# Mutating a nanobody against a bacterial DUF2283 protein

The surface that this nanobody covered on its target, a bacterial DUF2283 domain-containing protein, consisted of β-strands and adjoining loops. It was rich in acidic side chains, with tyrosines and small hydrophobic patches among them. All structures and outcomes described here were computed, so they are plausible predictions that no measurement has checked.

Target sequence: MKVKYDKEQDIVYVSFSDEPVYESDEEKPGMILDYSASGRIVGIEMLKASEQLENPSKVEYEIA

Starting nanobody sequence: QWQLVESGGGLVQAGGSLRLSCTASGFTFSDYGMGWYRQTAGNEREWVAFIYAGGLIIYADSVKGRFTISRDNAKNTVYLQMNSLKPEDTAVYYCATGRSLARGFDSWGQGTPVTVSS

Folding the sequences together gives this model.
């Protein structure tokens, strides 16, 4: 799983696989789900991330 | 040899309209999303509109309601219809292709300048 913050475009991207994006849906304004041809989720695009997150440059990862 | 060629830029008065075109070659056009970016002098480029291969369309807030992106897969062409133009829309407009907005772009055009006079 990869997380990228593009500061210039203000987009946070969470990638679950390197498969091509085949279909995309905007679930809520600024939240896009990307799917492979088989229907598996391959990524999440959050637009205007600085308006939705306290700190888009910081990720805390926890294994419980 | 992916190629993207923009056209349709020029000088227009505020309140006017322009239609930009971008013709693509060297890849399976229908498998890729297409986007328009713009860059003003002294500023970073900004995303304007993106159309996904599956038909999802998204716009930047600054152009929503005034600009319309569309594509013609038979002609390998993406369009940007720009209505109600403002002087702040003055920029070089770039066409780009990629799988999604967030994954970035596999190829870019050379840009077409647009000037909106007051």
């Amino acid at each position: 799983m990869k997380v990228k913050y593009d500061k210039e475009q203000d987009i946070v991207y969470v990638s679950f696989s390197d498969e091509p994006v085949y279909e995309s849906d905007e679930e809520k304004p600024g939240m896009i789900l990307d799917y492979s041809a088989s229907g598996r989720i391959v990524g999440i695009e959050m637009l205007k991330a600085s308006e939705q997150l306290e700190n888009p440059s910081k990720v805390e990862y926890e294994i419980a | 040899q992916w190629q993207l060629v923009e056209s349709g830029g020029g000088l227009v008065q505020a309140g006017g309209s322009l239609r930009l075109s971008c013709t693509a070659s060297g890849f399976t056009f229908s498998d890729y999303g297409m986007g328009w970016y713009r860059q003003t002098a002294g500023n970073e480029r900004e995303w304007v509109a993106f159309i996904y291969a599956g038909g999802l369309i998204i716009y930047a807030d600054s152009v929503k309601g005034r600009f319309t992106i569309s594509r013609d897969n038979a002609k390998n062409t993406v369009y940007l219809q720009m209505n109600s133009l403002k002087p702040e829309d003055t920029a070089v407009y770039y066409c780009a292709t990629g799988r999604s907005l967030a994954r970035g772009f596999d190829s870019w055009g050379q840009g077409t300048p647009v000037t909106v006079s007051s």

Residues are numbered sequentially along each chain, without an antibody numbering scheme. The starting binder reached the target mainly through its CDR2 and CDR3 loops, with some framework contacts. Each trial made one mutation in the best design so far, called the parent.

## Trial 1: S100Y

Ser100, in the binder's CDR3, only grazed the target's Val21, Asp34 and Glu45. The S100Y variant was built from the starting design and was predicted to be the weaker binder, so serine stayed.

Tyr100 lay against those residues and hydrogen-bonded to target Tyr13, but other binder residues lost hydrogen bonds to the target's Lys4, Gln9 and Tyr13. Making room for the ring probably disturbed the surrounding interface.

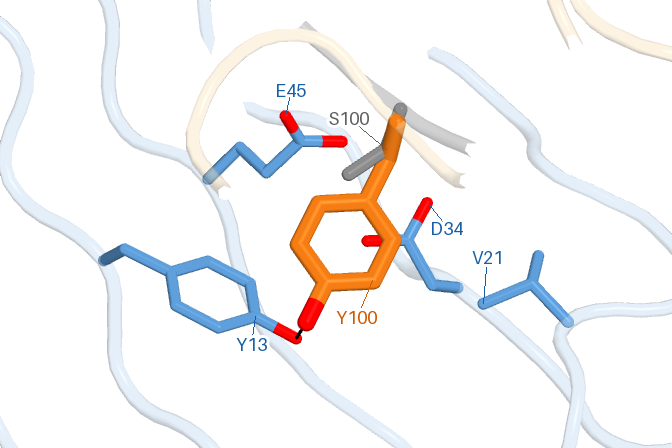
S100Y, with the old side chain in gray, the new one in orange, and target Tyr13, Val21, Asp34 and Glu45 in blue. Only one of the repeated predictions is pictured each time, with dashes for its possible hydrogen bonds; the text counts only contacts that most of the models share.

## Trial 2: S100N

The same loosely engaged Ser100 was changed to asparagine. According to the model, S100N likely enhanced binding, and the variant became the parent.

Asn100 hydrogen-bonded to target Tyr13 and Asp34 and rested against Glu45. Its short amide plausibly reached polar groups that serine could not. Hydrogen bonds also shifted elsewhere, including new ones from the framework backbone to target Gln9, so the gain may not have been purely local.

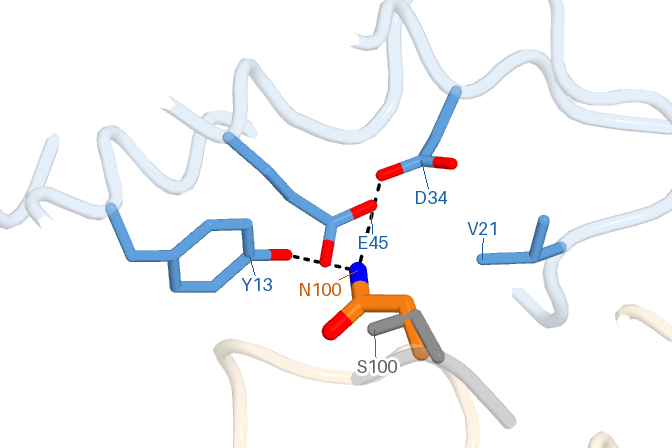
S100N beside target Tyr13, Val21, Asp34 and Glu45.

## Trial 3: N100Q

N100Q added a methylene group to the binder side chain that bonded to target Tyr13 and Asp34. This was expected to make binding much weaker, and asparagine was retained.

Gln100 kept those bonds and added contact with target Val21, but binder Arg103 lost its salt bridge to target Asp18 and its backbone hydrogen bond to Lys4. The longer side chain may have reached the same partners only by displacing the loop.

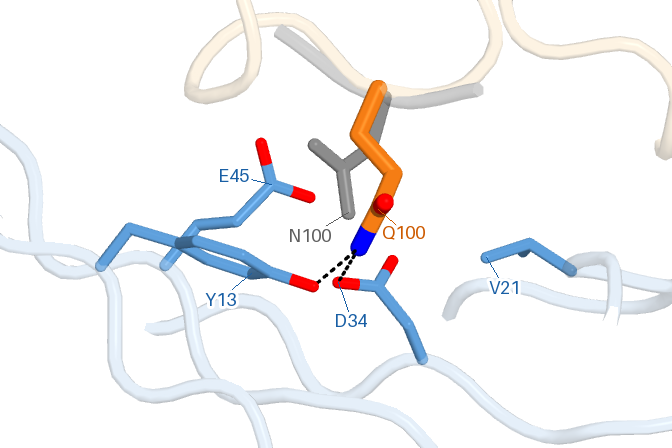
N100Q beside target Tyr13, Val21, Asp34 and Glu45.

## Trial 4: G54A

Gly54 in CDR2, which just brushed target Tyr22, was changed to alanine. G54A pushed predicted binding downward and was dropped.

The new methyl group met target Glu23. Meanwhile, CDR3 contacts rearranged, with binder Arg103 gaining a hydrogen bond to target Tyr13 but losing its links to Lys4 and Asp18. These distant changes may have outweighed the small added contact.

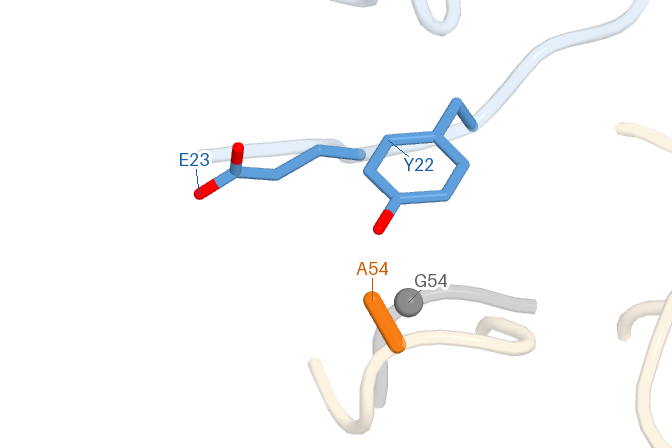
G54A with target Tyr22 and Glu23.

## Trial 5: R99W

Arg99 in CDR3 rested against target Pro20 and was replaced by tryptophan. With R99W, the computed affinity climbed, and the parent now carried both S100N and R99W.

Trp99 covered target Val21 as well as Pro20, and binder Arg103 gained hydrogen bonds to the backbone of target Asp18 and Glu19. A broad aromatic face probably suited this nonpolar patch better than a flexible, charged chain, even though the framework backbone bonds to target Gln9 were lost.

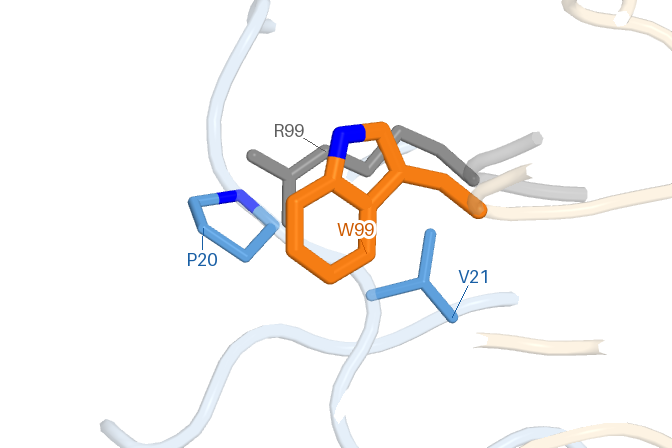
R99W with target Pro20 and Val21.

## Trial 6: I58V

I58V shortened the CDR2 residue Ile58, which leaned on target Ile32. For this variant, modelled binding persisted essentially unchanged, and the parent kept isoleucine.

Val58 made only glancing contact with target Glu26 and Ile32. The close packing supplied by isoleucine's extra carbon apparently contributed little.

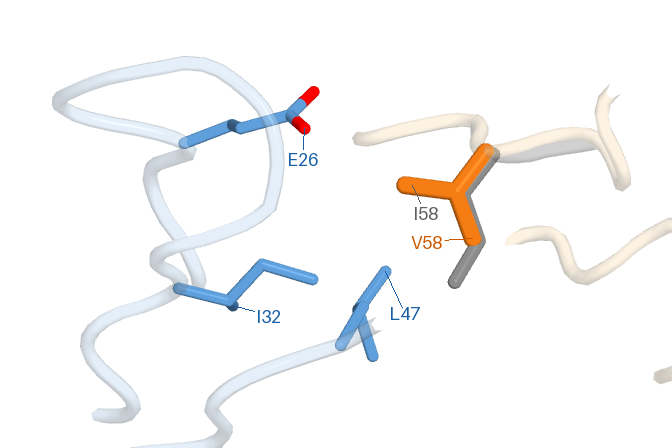
I58V near target Glu26, Ile32 and Leu47.

## Trial 7: W99V

Binder Trp99, spanning target Pro20 and Val21, was exchanged for valine. Compared with the parent, the W99V variant was predicted to be the weaker binder and was set aside.

Val99 touched Val21 but not Pro20, and binder Arg103 lost its hydrogen bonds to the backbone of target Asp18 and Glu19. Hydrophobic character alone seemed insufficient without the breadth to cover the patch.

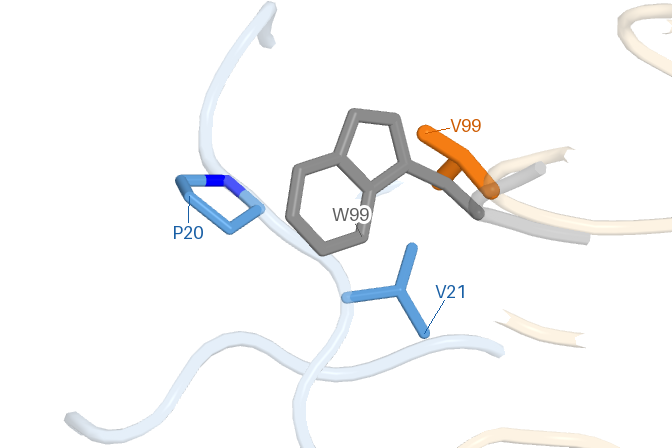
W99V with target Pro20 and Val21.

## Trial 8: I58Y

I58Y put an aromatic ring in place of binder Ile58, next to target Ile32. The model indicated that this likely diminished binding greatly, so isoleucine remained.

Tyr58 contacted target Glu26 and Leu47 instead of Ile32. Binder Leu101 also left target Ile11 for Leu47. Since the smaller valine had been tolerated, excess bulk that unsettled neighboring packing was the likely problem.

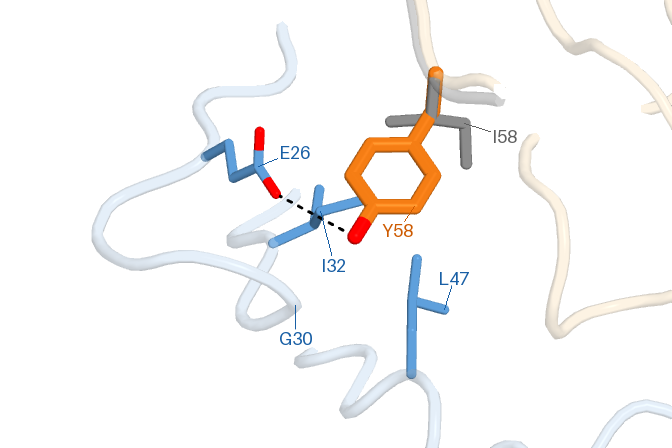
I58Y near target Glu26, Gly30, Ile32 and Leu47.

## Trial 9: D31F

Asp31 in CDR1, which scarcely reached target Val21, was changed to phenylalanine. Adding D31F was expected to make binding no different, and it was not carried forward.

Phe31 remained just as marginal to Val21. A hydrophobic side chain generally helps when it becomes buried, and this one probably sat too far from the target.

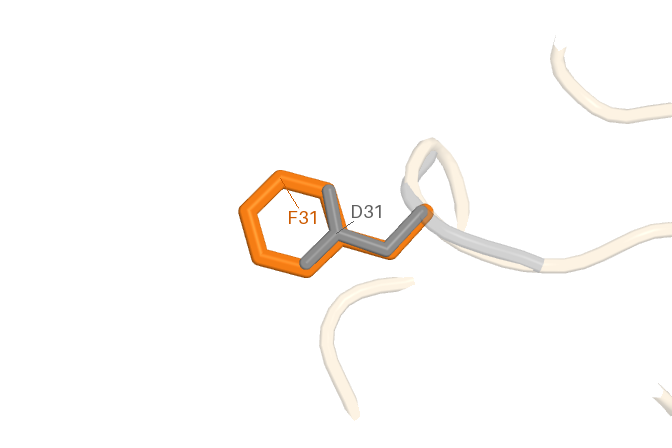
D31F, with no target residue close enough to be drawn.

## Trial 10: N100S

N100S restored the binder's original serine in place of Asn100, which bonded to target Tyr13 and Asp34 and touched Val21 and Glu45. The reversal moved predicted binding neither up nor down to any real degree, and asparagine stayed.

Ser100 lost those hydrogen bonds, while the framework regained backbone bonds to target Gln9 and binder Trp47 met target Leu47. These contacts may have compensated. Asparagine's earlier advantage was no longer evident with Trp99 present, illustrating how a mutation's value can depend on its neighbors.

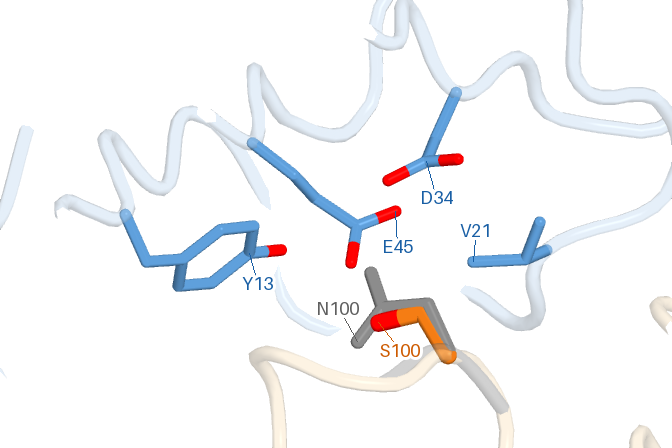
N100S beside target Tyr13, Val21, Asp34 and Glu45.

## Trial 11: L101G

Leu101 in CDR3 nestled against target Ile11, and its backbone hydrogen-bonded to Glu45. When L101G removed the side chain, the computed affinity fell sharply, so leucine was kept.

The model could not place this variant reliably on the target, leaving its contacts unknown. Glycine may have both removed hydrophobic packing and loosened a loop whose backbone bonded to the target.

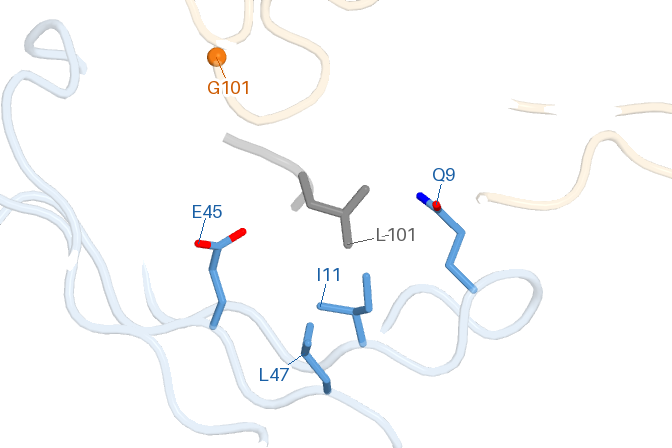
L101G laid onto the parent's pose, with target Gln9, Ile11, Glu45 and Leu47.

## Trial 12: W99Y

W99Y substituted a smaller aromatic ring for binder Trp99, over target Pro20 and Val21. For this variant, predicted binding held about steady, and tryptophan remained in the parent.

Tyr99 preserved contact with both residues. Together with the arginine and valine results, this suggested that the patch favored an aromatic face wide enough to span it, which either ring could provide.

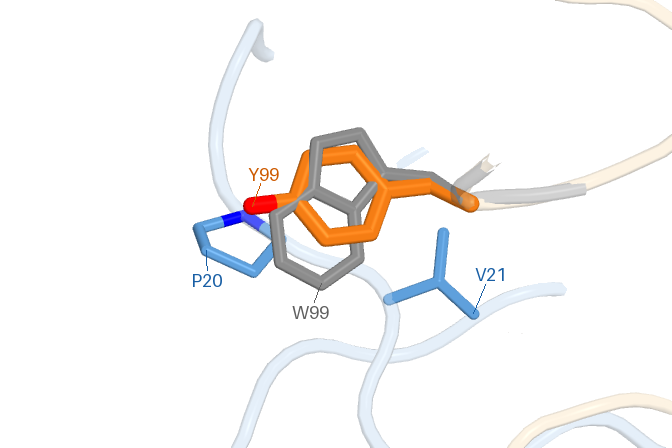
W99Y with target Pro20 and Val21.

## Trial 13: G54L

Binder Gly54, in faint contact with target Tyr22, was replaced by leucine. The G54L variant was modelled as neither stronger nor weaker than the parent and was not adopted.

Leu54 settled against target Tyr22 and Glu23, while binder Asn100 lost contact with target Val21. The contacts did not clearly explain why leucine was tolerated when alanine was not, although the parents differed.

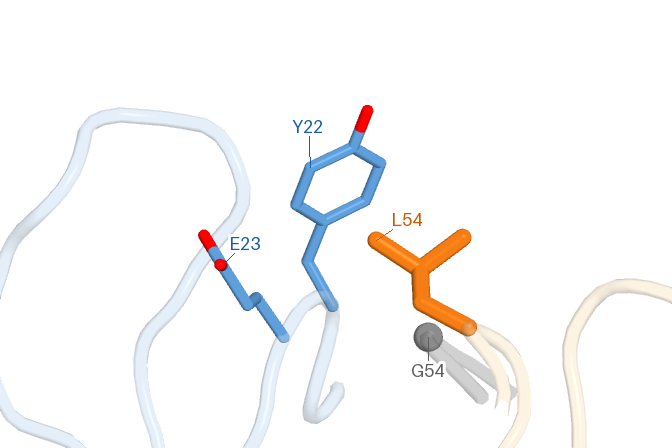
G54L with target Tyr22 and Glu23.

## Trial 14: G54W

G54W placed tryptophan at the same binder glycine beside target Tyr22. By the model's account, this likely diminished binding, and glycine stayed.

Trp54 touched target Tyr22 and Glu23, and binder Asn100 again lost target Val21. These changes matched leucine's, so they did not account for the poorer result. None of the side chains tried here turned extra contact into a predicted gain.

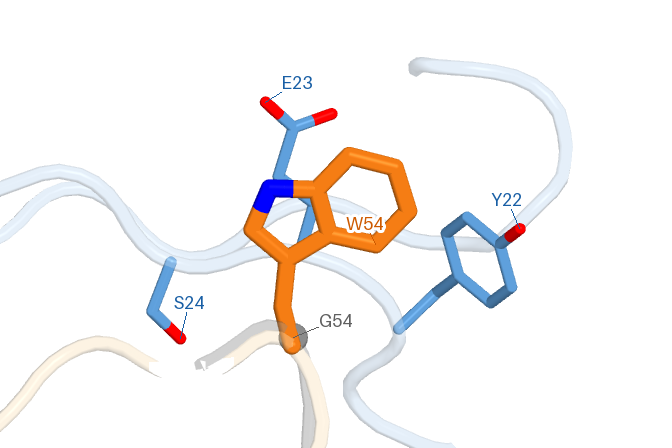
G54W with target Tyr22, Glu23 and Ser24.

## Trial 15: Y52T

Tyr52 in CDR2 lay across target Ser24, Ile32 and Glu45 and hydrogen-bonded to Glu45. Introducing Y52T was expected to make binding far weaker, and tyrosine was retained.

Thr52 kept only a slight touch on Ser24. Threonine also has a hydroxyl group, but it was apparently too short to reach Glu45 or replace the ring's packing. New hydrogen bonds from binder Arg103 to target Tyr13 and the Ser17 backbone did not make up the loss.

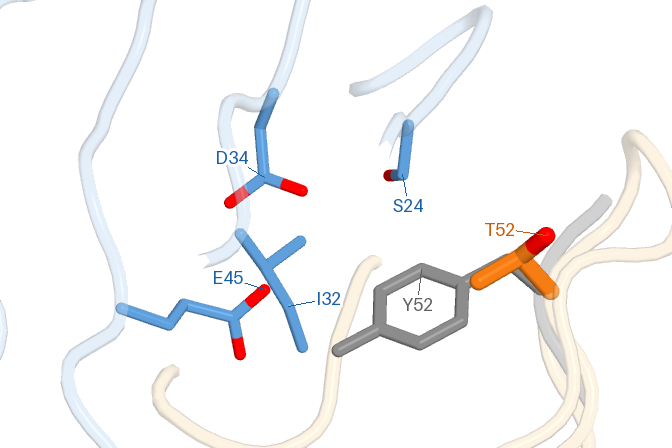
Y52T with target Ser24, Ile32, Asp34 and Glu45.

## Trial 16: F105M

Phe105 in CDR3, which had no lasting contact with the target, was changed to methionine. For the F105M variant, predicted binding improved, and it became the parent.

Met105 made no persistent target contact either, so the contacts did not explain the gain. The more flexible side chain might have helped CDR3 settle into its binding shape, but this remained conjecture.

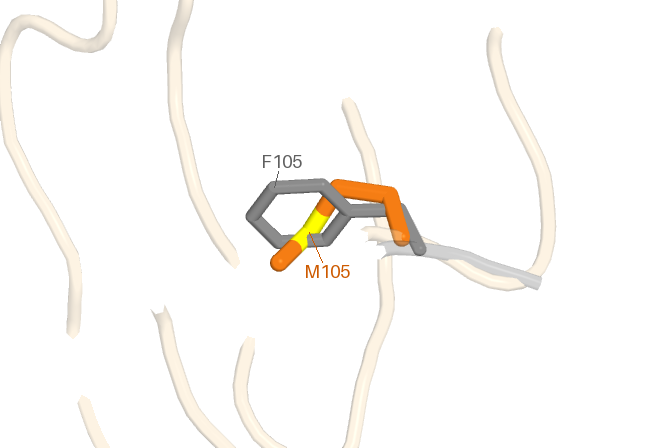
F105M, with no target residue near enough to be shown.

## Trial 17: D31H

Binder Asp31, at the fringe of target Val21, was changed to histidine. D31H left predicted binding basically where it was, and aspartate stayed.

His31 likewise only skimmed Val21, and framework Glu44 lost contact with target Glu8. As with phenylalanine, the position seemed too peripheral to matter much.

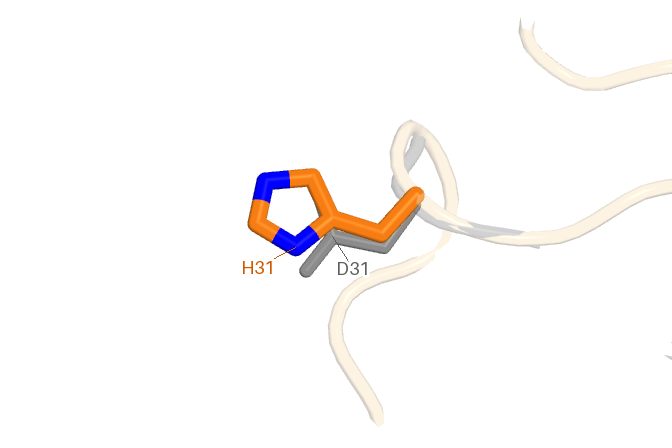
D31H, with no target residue close enough to be drawn.

## The design with R99W, S100N and F105M

The best design overall carried R99W, S100N and F105M. It was predicted to bind far better than the starting nanobody, and its interface was modelled with confidence.

Final nanobody sequence: QWQLVESGGGLVQAGGSLRLSCTASGFTFSDYGMGWYRQTAGNEREWVAFIYAGGLIIYADSVKGRFTISRDNAKNTVYLQMNSLKPEDTAVYYCATGWNLARGMDSWGQGTPVTVSS

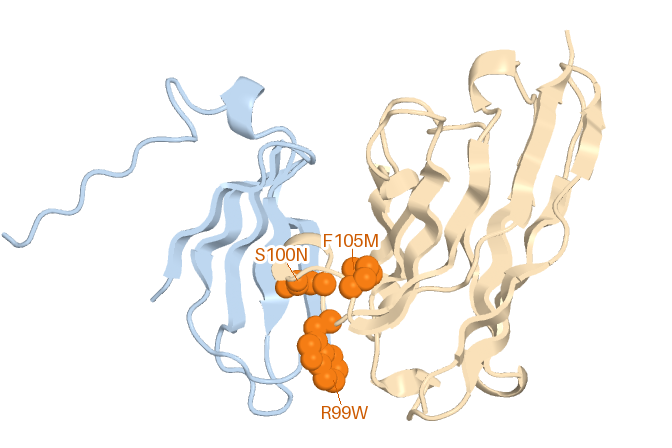
The final complex, with the target in pale blue, the binder in pale orange and the mutated side chains 99, 100 and 105 as orange spheres.

## What the predictions favored for this target

The predictions favored an interface carried by CDR2 and CDR3. Binder Tyr52, reaching target Ile32 and Glu45, and binder Leu101, against target Ile11, were both very costly to shrink. Position 99 did best with an aromatic ring, tryptophan or tyrosine, across target Pro20 and Val21. Position 100 called for a small polar residue near target Tyr13 and Asp34: asparagine supplied hydrogen bonds, although serine did about as well alongside Trp99. Position 58 suited a compact aliphatic side chain, and methionine was preferred to phenylalanine at 105 for reasons that remained unclear.

Binder Leu56, Ala102 and Arg103 also contacted the target, and Asp61 formed a salt bridge with target Lys48, but none was mutated, so their preferences went untested. Substitutions at binder positions 31 and 54 brought no benefit. The changes to avoid, according to the predictions, were threonine at 52, glycine at 101, valine at 99, glutamine or tyrosine at 100, tyrosine at 58, and alanine or tryptophan at 54.